Q: The target is a putative antirestriction protein from Enterobacteriaceae.

Target sequence: MPKRLYTRWRKKMMPEYEGGFWHFIRLPDGGGYMMPDGDRFHMVNGANWFDRTVSADAAGVILTSLVINRQLWLYHDSGDAGLTQLYRMRDAQLWRHIEFHPECNAIYAALD

Starting minibinder sequence: MNEDNTLLKYTPDEEGGLVYLDFRFIDIETKEVLLTMPTKIPAIDNDDKQSIEIDKAADEATAKFREWLKANQ

In silico complex, binder last:
């Protein structure tokens, strides 16, 4: 996943975040997400009035979903069928994980 | 052992034209690191192509982890 896009979304949604390193989590069905090192993070989304503190894991899932959707749109618009199908599959894999996430309602709200 | 109860965690570290991948296979319930596989691949200046190669390396590490599980049962 593109680290630069992840950083852009992080800066938008986590304005108080001061940096740190990131972990990659591979999902059992394939795909995965990046998450910040730490415990809990304040996240905001002005477009839907989201303003909550979530776990590092939930923050990572939210940010990764936004990156996947941006890349899916990009490759679909440019006609790259191979990468479009890859990111479509990554999106499906992540949303299957979200359905069972302990913070699924916060994740849904952030991405609404 | 059931690989479905295992998490693969890694933190990519780019240095000297290489990406170091410290693959760690972790038991989801106990949080115990079952196996660590240090791996390195060439750095690529395209993020999507780099991600594809990291995914390939992760698949290879997972295949080796499966063989490790069979040998340690």
């Amino acid at each position: 996943m593109p680290k630069r896009l992840y950083t852009r979304w992080r800066k938008k949604m986590m304005p108080e975040y001061e940096g740190g390193f990131w972990h990659f989590i591979r999902l059992p069905d394939g795909g995965g997400y990046m998450m910040p090192d730490g415990d809990r993070f304040h996240m905001v989304n002005g477009a839907n009035w989201f303003d909550r503190t979530v776990s590092a894991d939930a923050a990572g899932v939210i940010l990764t979903s936004l990156v996947i959707n941006r890349q899916l749109w990009l490759y679909h618009d440019s006609g790259d069928a191979g990468l479009t199908q890859l990111y479509r599959m990554r999106d499906a894999q992540l949303w299957r994980h979200i359905e069972f996430h302990p913070e699924c309602n916060a994740i849904y709200a952030a991405l609404d | 052992m059931n690989e479905d109860n295992t998490l693969l965690k890694y933190t990519p570290d780019e240095e000297g034209g290489l990406v170091y991948l410290d693959f760690r296979f972790i038991d989801i319930e106990t949080k115990e690191v079952l196996l660590t596989m240090p791996t390195k691949i060439p750095a690529i200046d395209n993020d999507d192509k780099q991600s594809i190669e990291i995914d390939k390396a992760a698949d290879e590490a997972t295949a080796k982890f499966r063989e490790w599980l069979k040998a340690n049962q």

A: All structures and binding changes described here are computed predictions, not measurements.

Q: What happens with Leu7 to Glu and Leu8 to Ile, in the binder's first strand?

A: This variant is expected to be a weaker binder than the start. One substitution puts a charge in place of a hydrophobic side chain, and the other moves a branch closer to the backbone. Neither design can be placed reliably on the target, so contacts offer no explanation.

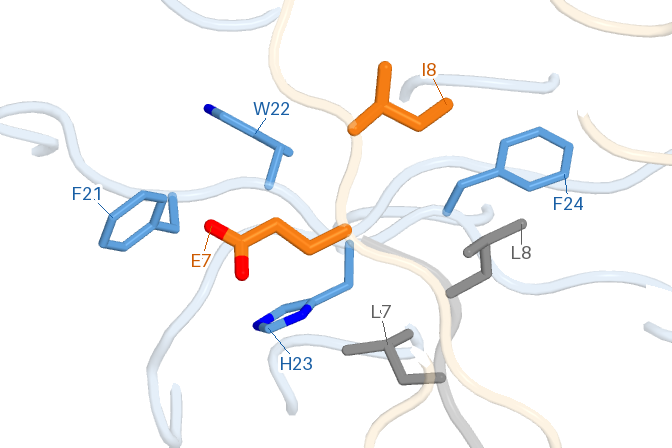
Leu7 to Glu and Leu8 to Ile, with the old binder overlaid on the new pose, old side chains in gray, new ones in orange, and target Phe21, Trp22, His23 and Phe24 in blue. Only one of the repeated predictions is pictured each time, with dashes for its possible hydrogen bonds; a bond that most other predictions lack is treated as absent in the text.

Q: What about Lys9 to Arg and Tyr10 to Arg, further along that strand?

A: A weaker binder is expected here too. Position 9 stays positive, while position 10 trades an aromatic ring for another positive charge. The binding position remains uncertain, and the start is still the running best.

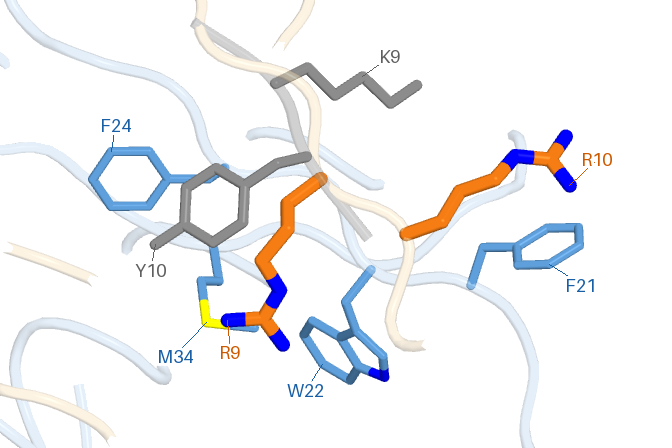
Lys9 to Arg and Tyr10 to Arg near target Phe21, Trp22, Phe24 and Met34, with the old binder overlaid on the new pose.

Q: And Tyr10 to Asn, with Asp59 to Glu in the binder's helix?

A: The pair is expected to make a weaker binder than the start. A small polar amide replaces the ring, and the acid grows by one carbon. With no dependable picture of the complex, the cause is unclear.

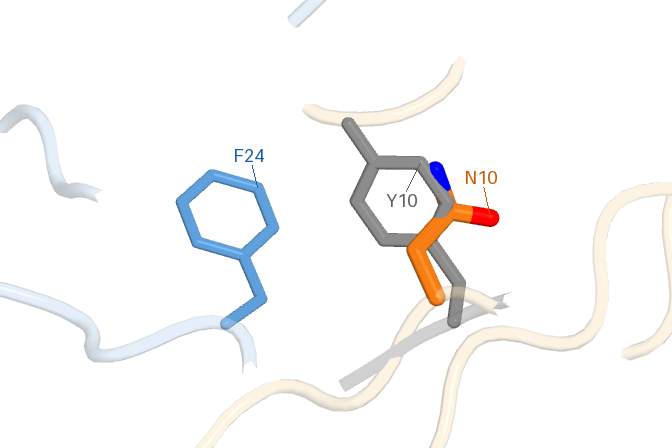
Tyr10 to Asn near target Phe24, with the old binder overlaid on the new pose.

Q: How do Ile52 to Leu and Ala58 to Gly, both in the helix, fare?

A: Predicted binding is about the same, so the start stays. This variant does settle on the target, with binder Leu52 against target Leu86 and binder Gly58 grazing target Arg26, but those contacts bring no clear advantage.

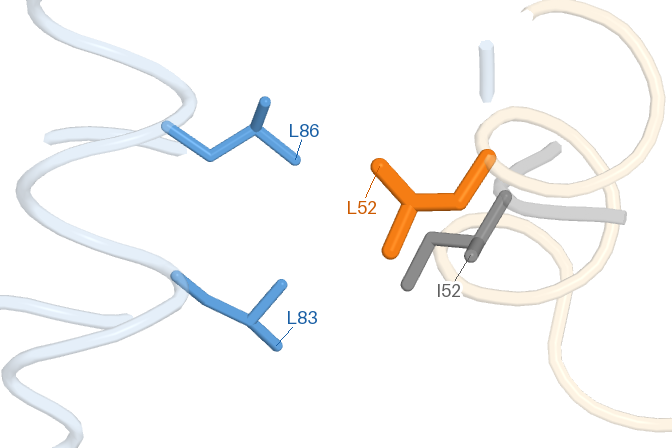
Ile52 to Leu, with target Leu83 and Leu86.

Q: What comes of Tyr10 to Phe in the first strand and Ala58 to Val in the helix?

A: The variant is expected to bind about as well as the start and is not kept. Binder Phe10, which retains the ring without its hydroxyl, rests against target Phe24, and their backbones share a hydrogen bond. Binder Val58 only brushes target Arg26. The start has no reliable contacts for comparison.

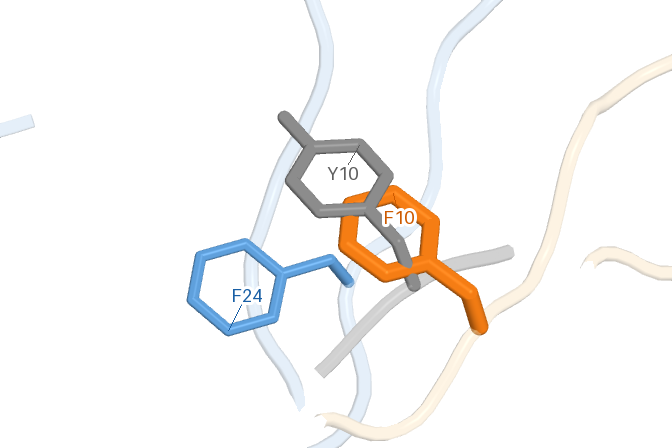
Tyr10 to Phe, with target Phe24.

Q: What about Thr11 to Arg, in the loop after the first strand, with Asp47 to Tyr in the helix?

A: This is expected to be a weaker binder than the start. Both side chains grow and the binder becomes less negative, but its placement is too uncertain to tie the loss to a contact.

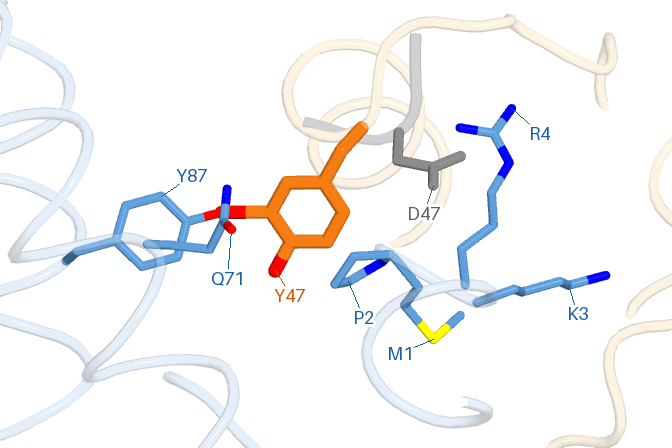
Asp47 to Tyr, with target Met1, Pro2, Lys3, Arg4, Gln71 and Tyr87.

Q: And Leu7 to Ser in the first strand, with Ser51 to Leu in the helix?

A: Again the expectation is a weaker binder. The strand loses a hydrophobic side chain and the helix gains one. No trustworthy arrangement emerges before or after to show which matters.

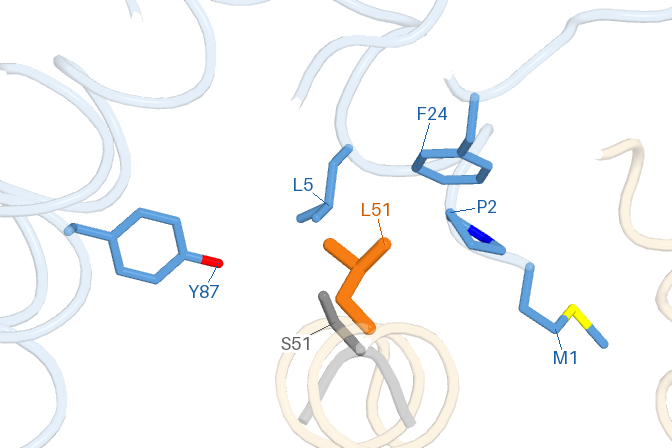
Ser51 to Leu, with target Met1, Pro2, Leu5, Phe24 and Tyr87.

Q: What do Leu7 to Trp in the first strand and Pro12 to Leu in the following loop do?

A: They leave expected binding essentially unchanged, and the start remains the running best. A larger hydrophobic side chain and a less constrained loop backbone still leave the binder without a definite position on the target.

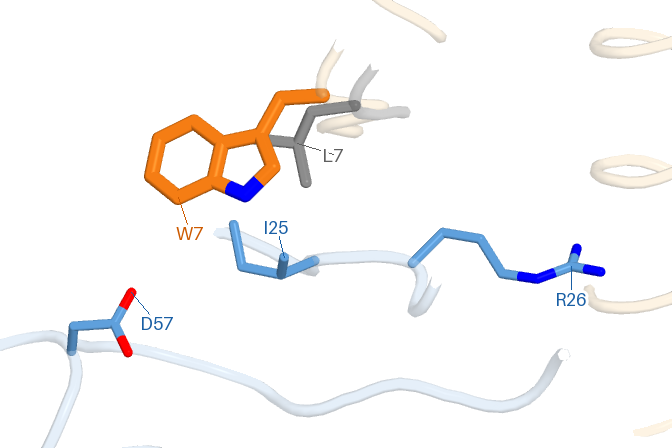
Leu7 to Trp, with target Ile25, Arg26 and Asp57.

Q: How about Asp4 to Lys, in the loop before the first strand, with Asp47 to Val in the helix?

A: This variant is expected to be a far stronger binder and becomes the running best. It now has a well-defined position, with its first strand alongside a target strand. Binder Leu8 and Tyr10 form backbone hydrogen bonds with target Arg26 and Phe24, respectively, as neighbouring strands do in a sheet.

The substituted residues' own contacts don't explain the gain: binder Lys4 just grazes target Pro28, and Val47 makes no lasting contact. Removing two acids and adding a base may improve the charge balance, but neither substitution can be credited alone.

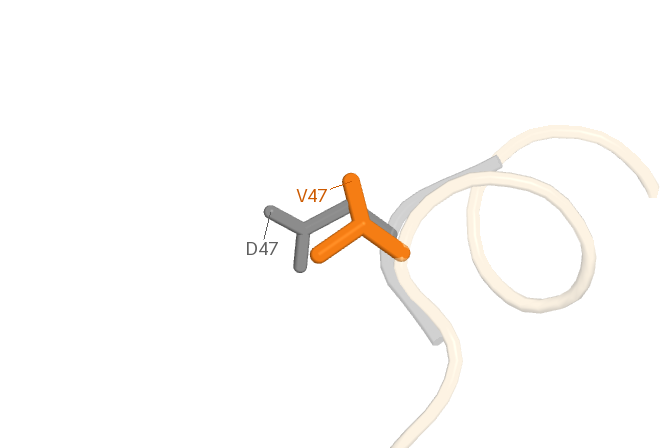
Asp47 to Val, with the old binder overlaid on the new pose and no target residue near enough to draw.

Q: With those carried forward, what happens with Leu8 to Trp and Thr11 to Arg?

A: The result is expected to be a far weaker binder. In the running best, binder Leu8 lies against target Arg26, while binder Thr11 nestles against target Phe21 and His23 and hydrogen-bonds to the histidine. The variant loses its reliable placement altogether. Either larger side chain could crowd the strand pairing, and arginine may be unable to reproduce threonine's close polar contact.

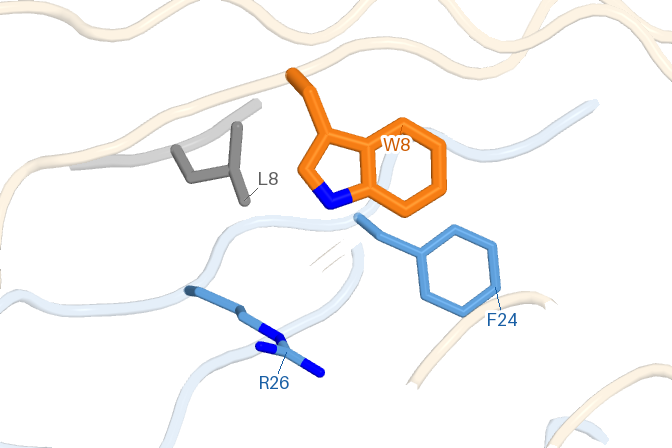
Leu8 to Trp near target Phe24 and Arg26, with the variant overlaid on the earlier design's pose.

Q: And Leu8 to Asp with Tyr10 to Thr?

A: A far weaker binder is expected, so the running best stands. The original residues supply backbone hydrogen bonds and packing against target Arg26 and Phe24, whereas the variant has no clear binding position. An acid might seem a good partner for arginine, but aspartate tends to disfavor strands, and threonine offers much less surface than a ring. The backbone pairing probably needs support from its side chains.

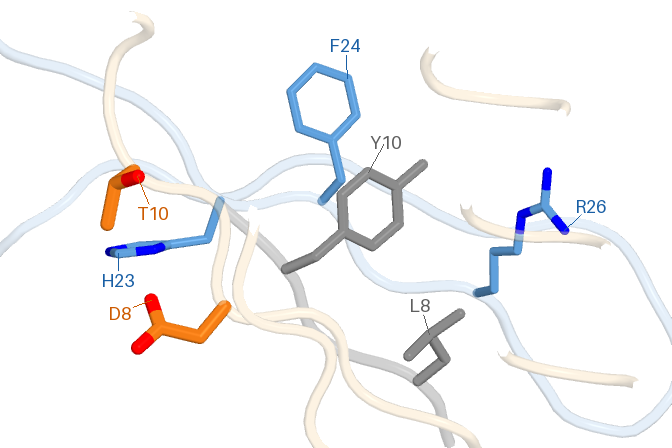
Leu8 to Asp and Tyr10 to Thr near target His23, Phe24 and Arg26, with the variant overlaid on the earlier design's pose.

Q: What about Asp55 to Glu and Glu67 to Lys, both in the helix?

A: This variant is expected to be a stronger binder, and both substitutions join the running best. Like the aspartate before it, binder Glu55 makes a salt bridge and a backbone hydrogen bond with target Arg26. Position 67 has no persistent target contact in either form. Glutamate's longer reach may improve the bridge's geometry, or the charge reversal may help indirectly, but the contacts don't settle it.

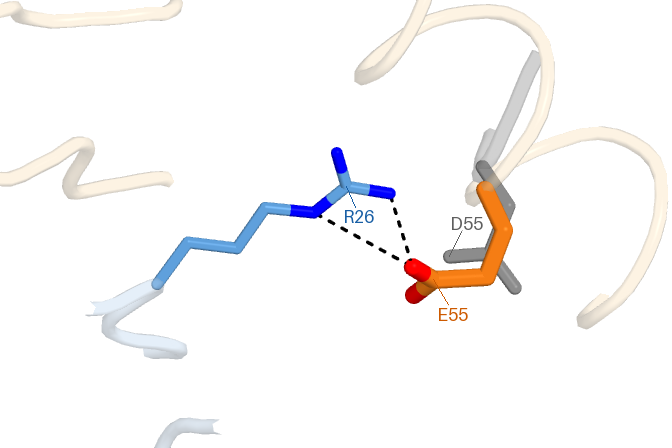
Asp55 to Glu, with target Arg26.

Q: How do Leu7 to Ala and Lys9 to Ile, in the first strand, compare?

A: They are expected to give a far weaker binder and are dropped. Beforehand, binder Leu7 and Lys9 both lean on target Ile25, and Lys9 also meets target His23. Afterwards, the binder's position becomes uncertain. Alanine may be too short to cover Ile25, and branched isoleucine may fit less well than lysine's long, flexible chain.

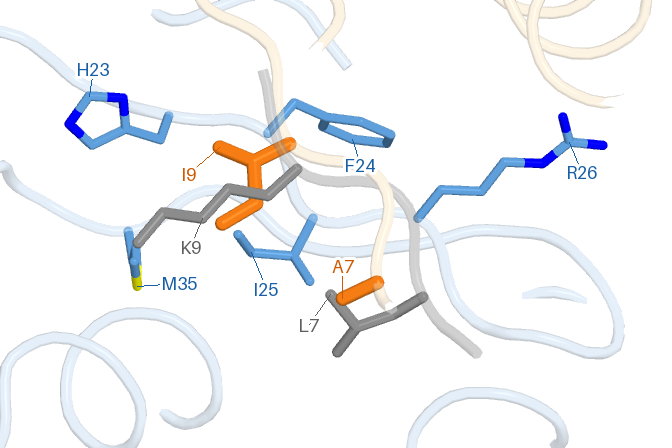
Leu7 to Ala and Lys9 to Ile, with target His23, Phe24, Ile25, Arg26 and Met35.

Q: What follows from Lys9 to Met in the strand and Glu55 to Tyr in the helix?

A: This is expected to be a far weaker binder than the running best. Binder Met9 preserves lysine's packing against target His23 and Ile25. Tyr55, however, only skims target Met1 and Arg26, losing glutamate's salt bridge and hydrogen bond. That makes the missing acid the likelier cause, though the two substitutions aren't separated.

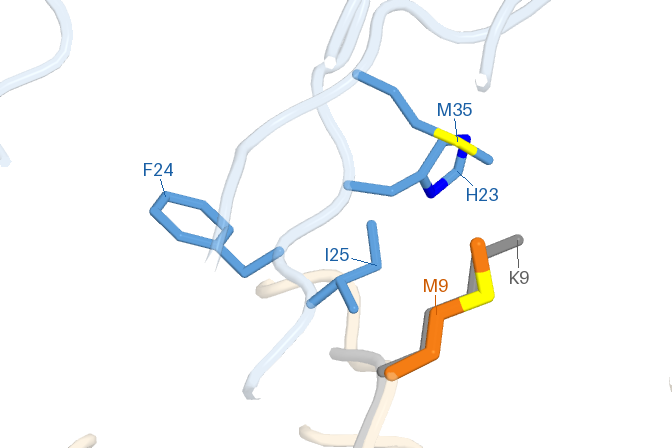
Lys9 to Met, with target His23, Phe24, Ile25 and Met35.

Q: And Tyr20 to His in the binder's third strand, with Lys40 to Gln in its fourth?

A: No appreciable change in binding is expected, and neither is kept. These positions make no sustained contact with the target before or after, which is consistent with their tolerating a smaller ring and a lost charge.

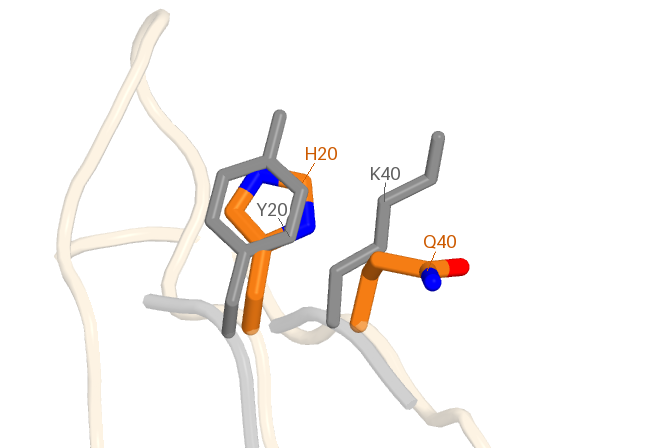
Tyr20 to His and Lys40 to Gln, with no target residue near enough to draw.

Q: What about Tyr10 to Trp in the first strand and Met37 to Leu in the fourth?

A: The variant is expected to be a stronger binder and becomes the running best. Binder Trp10 keeps tyrosine's backbone hydrogen bond and packing with target Phe24, and also reaches target Arg26. A broad indole ring suits both an aromatic neighbour and an arginine, so the added contact plausibly helps. Position 37 has no stable target contact either way, although an effect through the binder's fold remains possible.

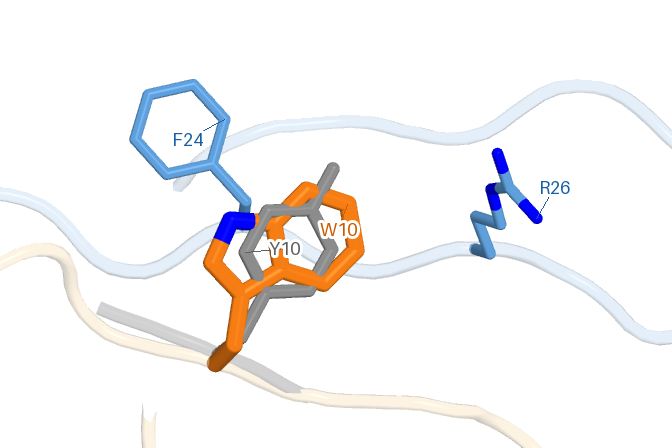
Tyr10 to Trp, with target Phe24 and Arg26.

Q: Which design is best overall?

A: That last variant, which is expected to be a far stronger binder than the start and has a confidently predicted interface. It carries Asp4 to Lys, Tyr10 to Trp, Met37 to Leu, Asp47 to Val, Asp55 to Glu and Glu67 to Lys.

Its sequence is: MNEKNTLLKWTPDEEGGLVYLDFRFIDIETKEVLLTLPTKIPAIDNVDKQSIEIEKAADEATAKFRKWLKANQ

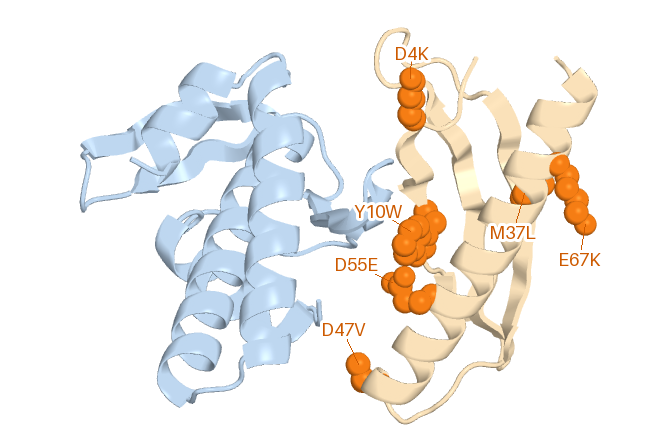
The whole final complex, with the target in pale blue, the binder in pale orange and side chains that differ from the start as orange spheres.

Q: So what does this target want from a binder?

A: The predictions favor a binder strand that pairs with target Arg26 and Phe24 through the backbones of positions 8 and 10. Its side chains add packing: leucine at 7 against target Ile25, leucine at 8 against Arg26, a long chain such as lysine at 9 across His23 and Ile25, and a large aromatic at 10 reaching Phe24 and Arg26. In the binder's loops, small polar Thr11 meets target Phe21 and His23, Pro12 meets Phe24, and hydrophobic Ile28 meets Pro28.

They also favor helix acids that face target arginines, with binder Glu55 and Asp59 bridging to Arg26, and Asp48 to Arg4. Placement seems to matter, since the largest predicted gain comes when the acids at binder positions 4 and 47 are replaced together.

The substitutions all come in pairs, so individual preferences are inferences. Within that limit, the predictions argue against shrinking binder position 7 or 10, putting a very bulky or acidic residue at 8, using a branched residue at 9 or arginine at 11, and giving up the acid at 55.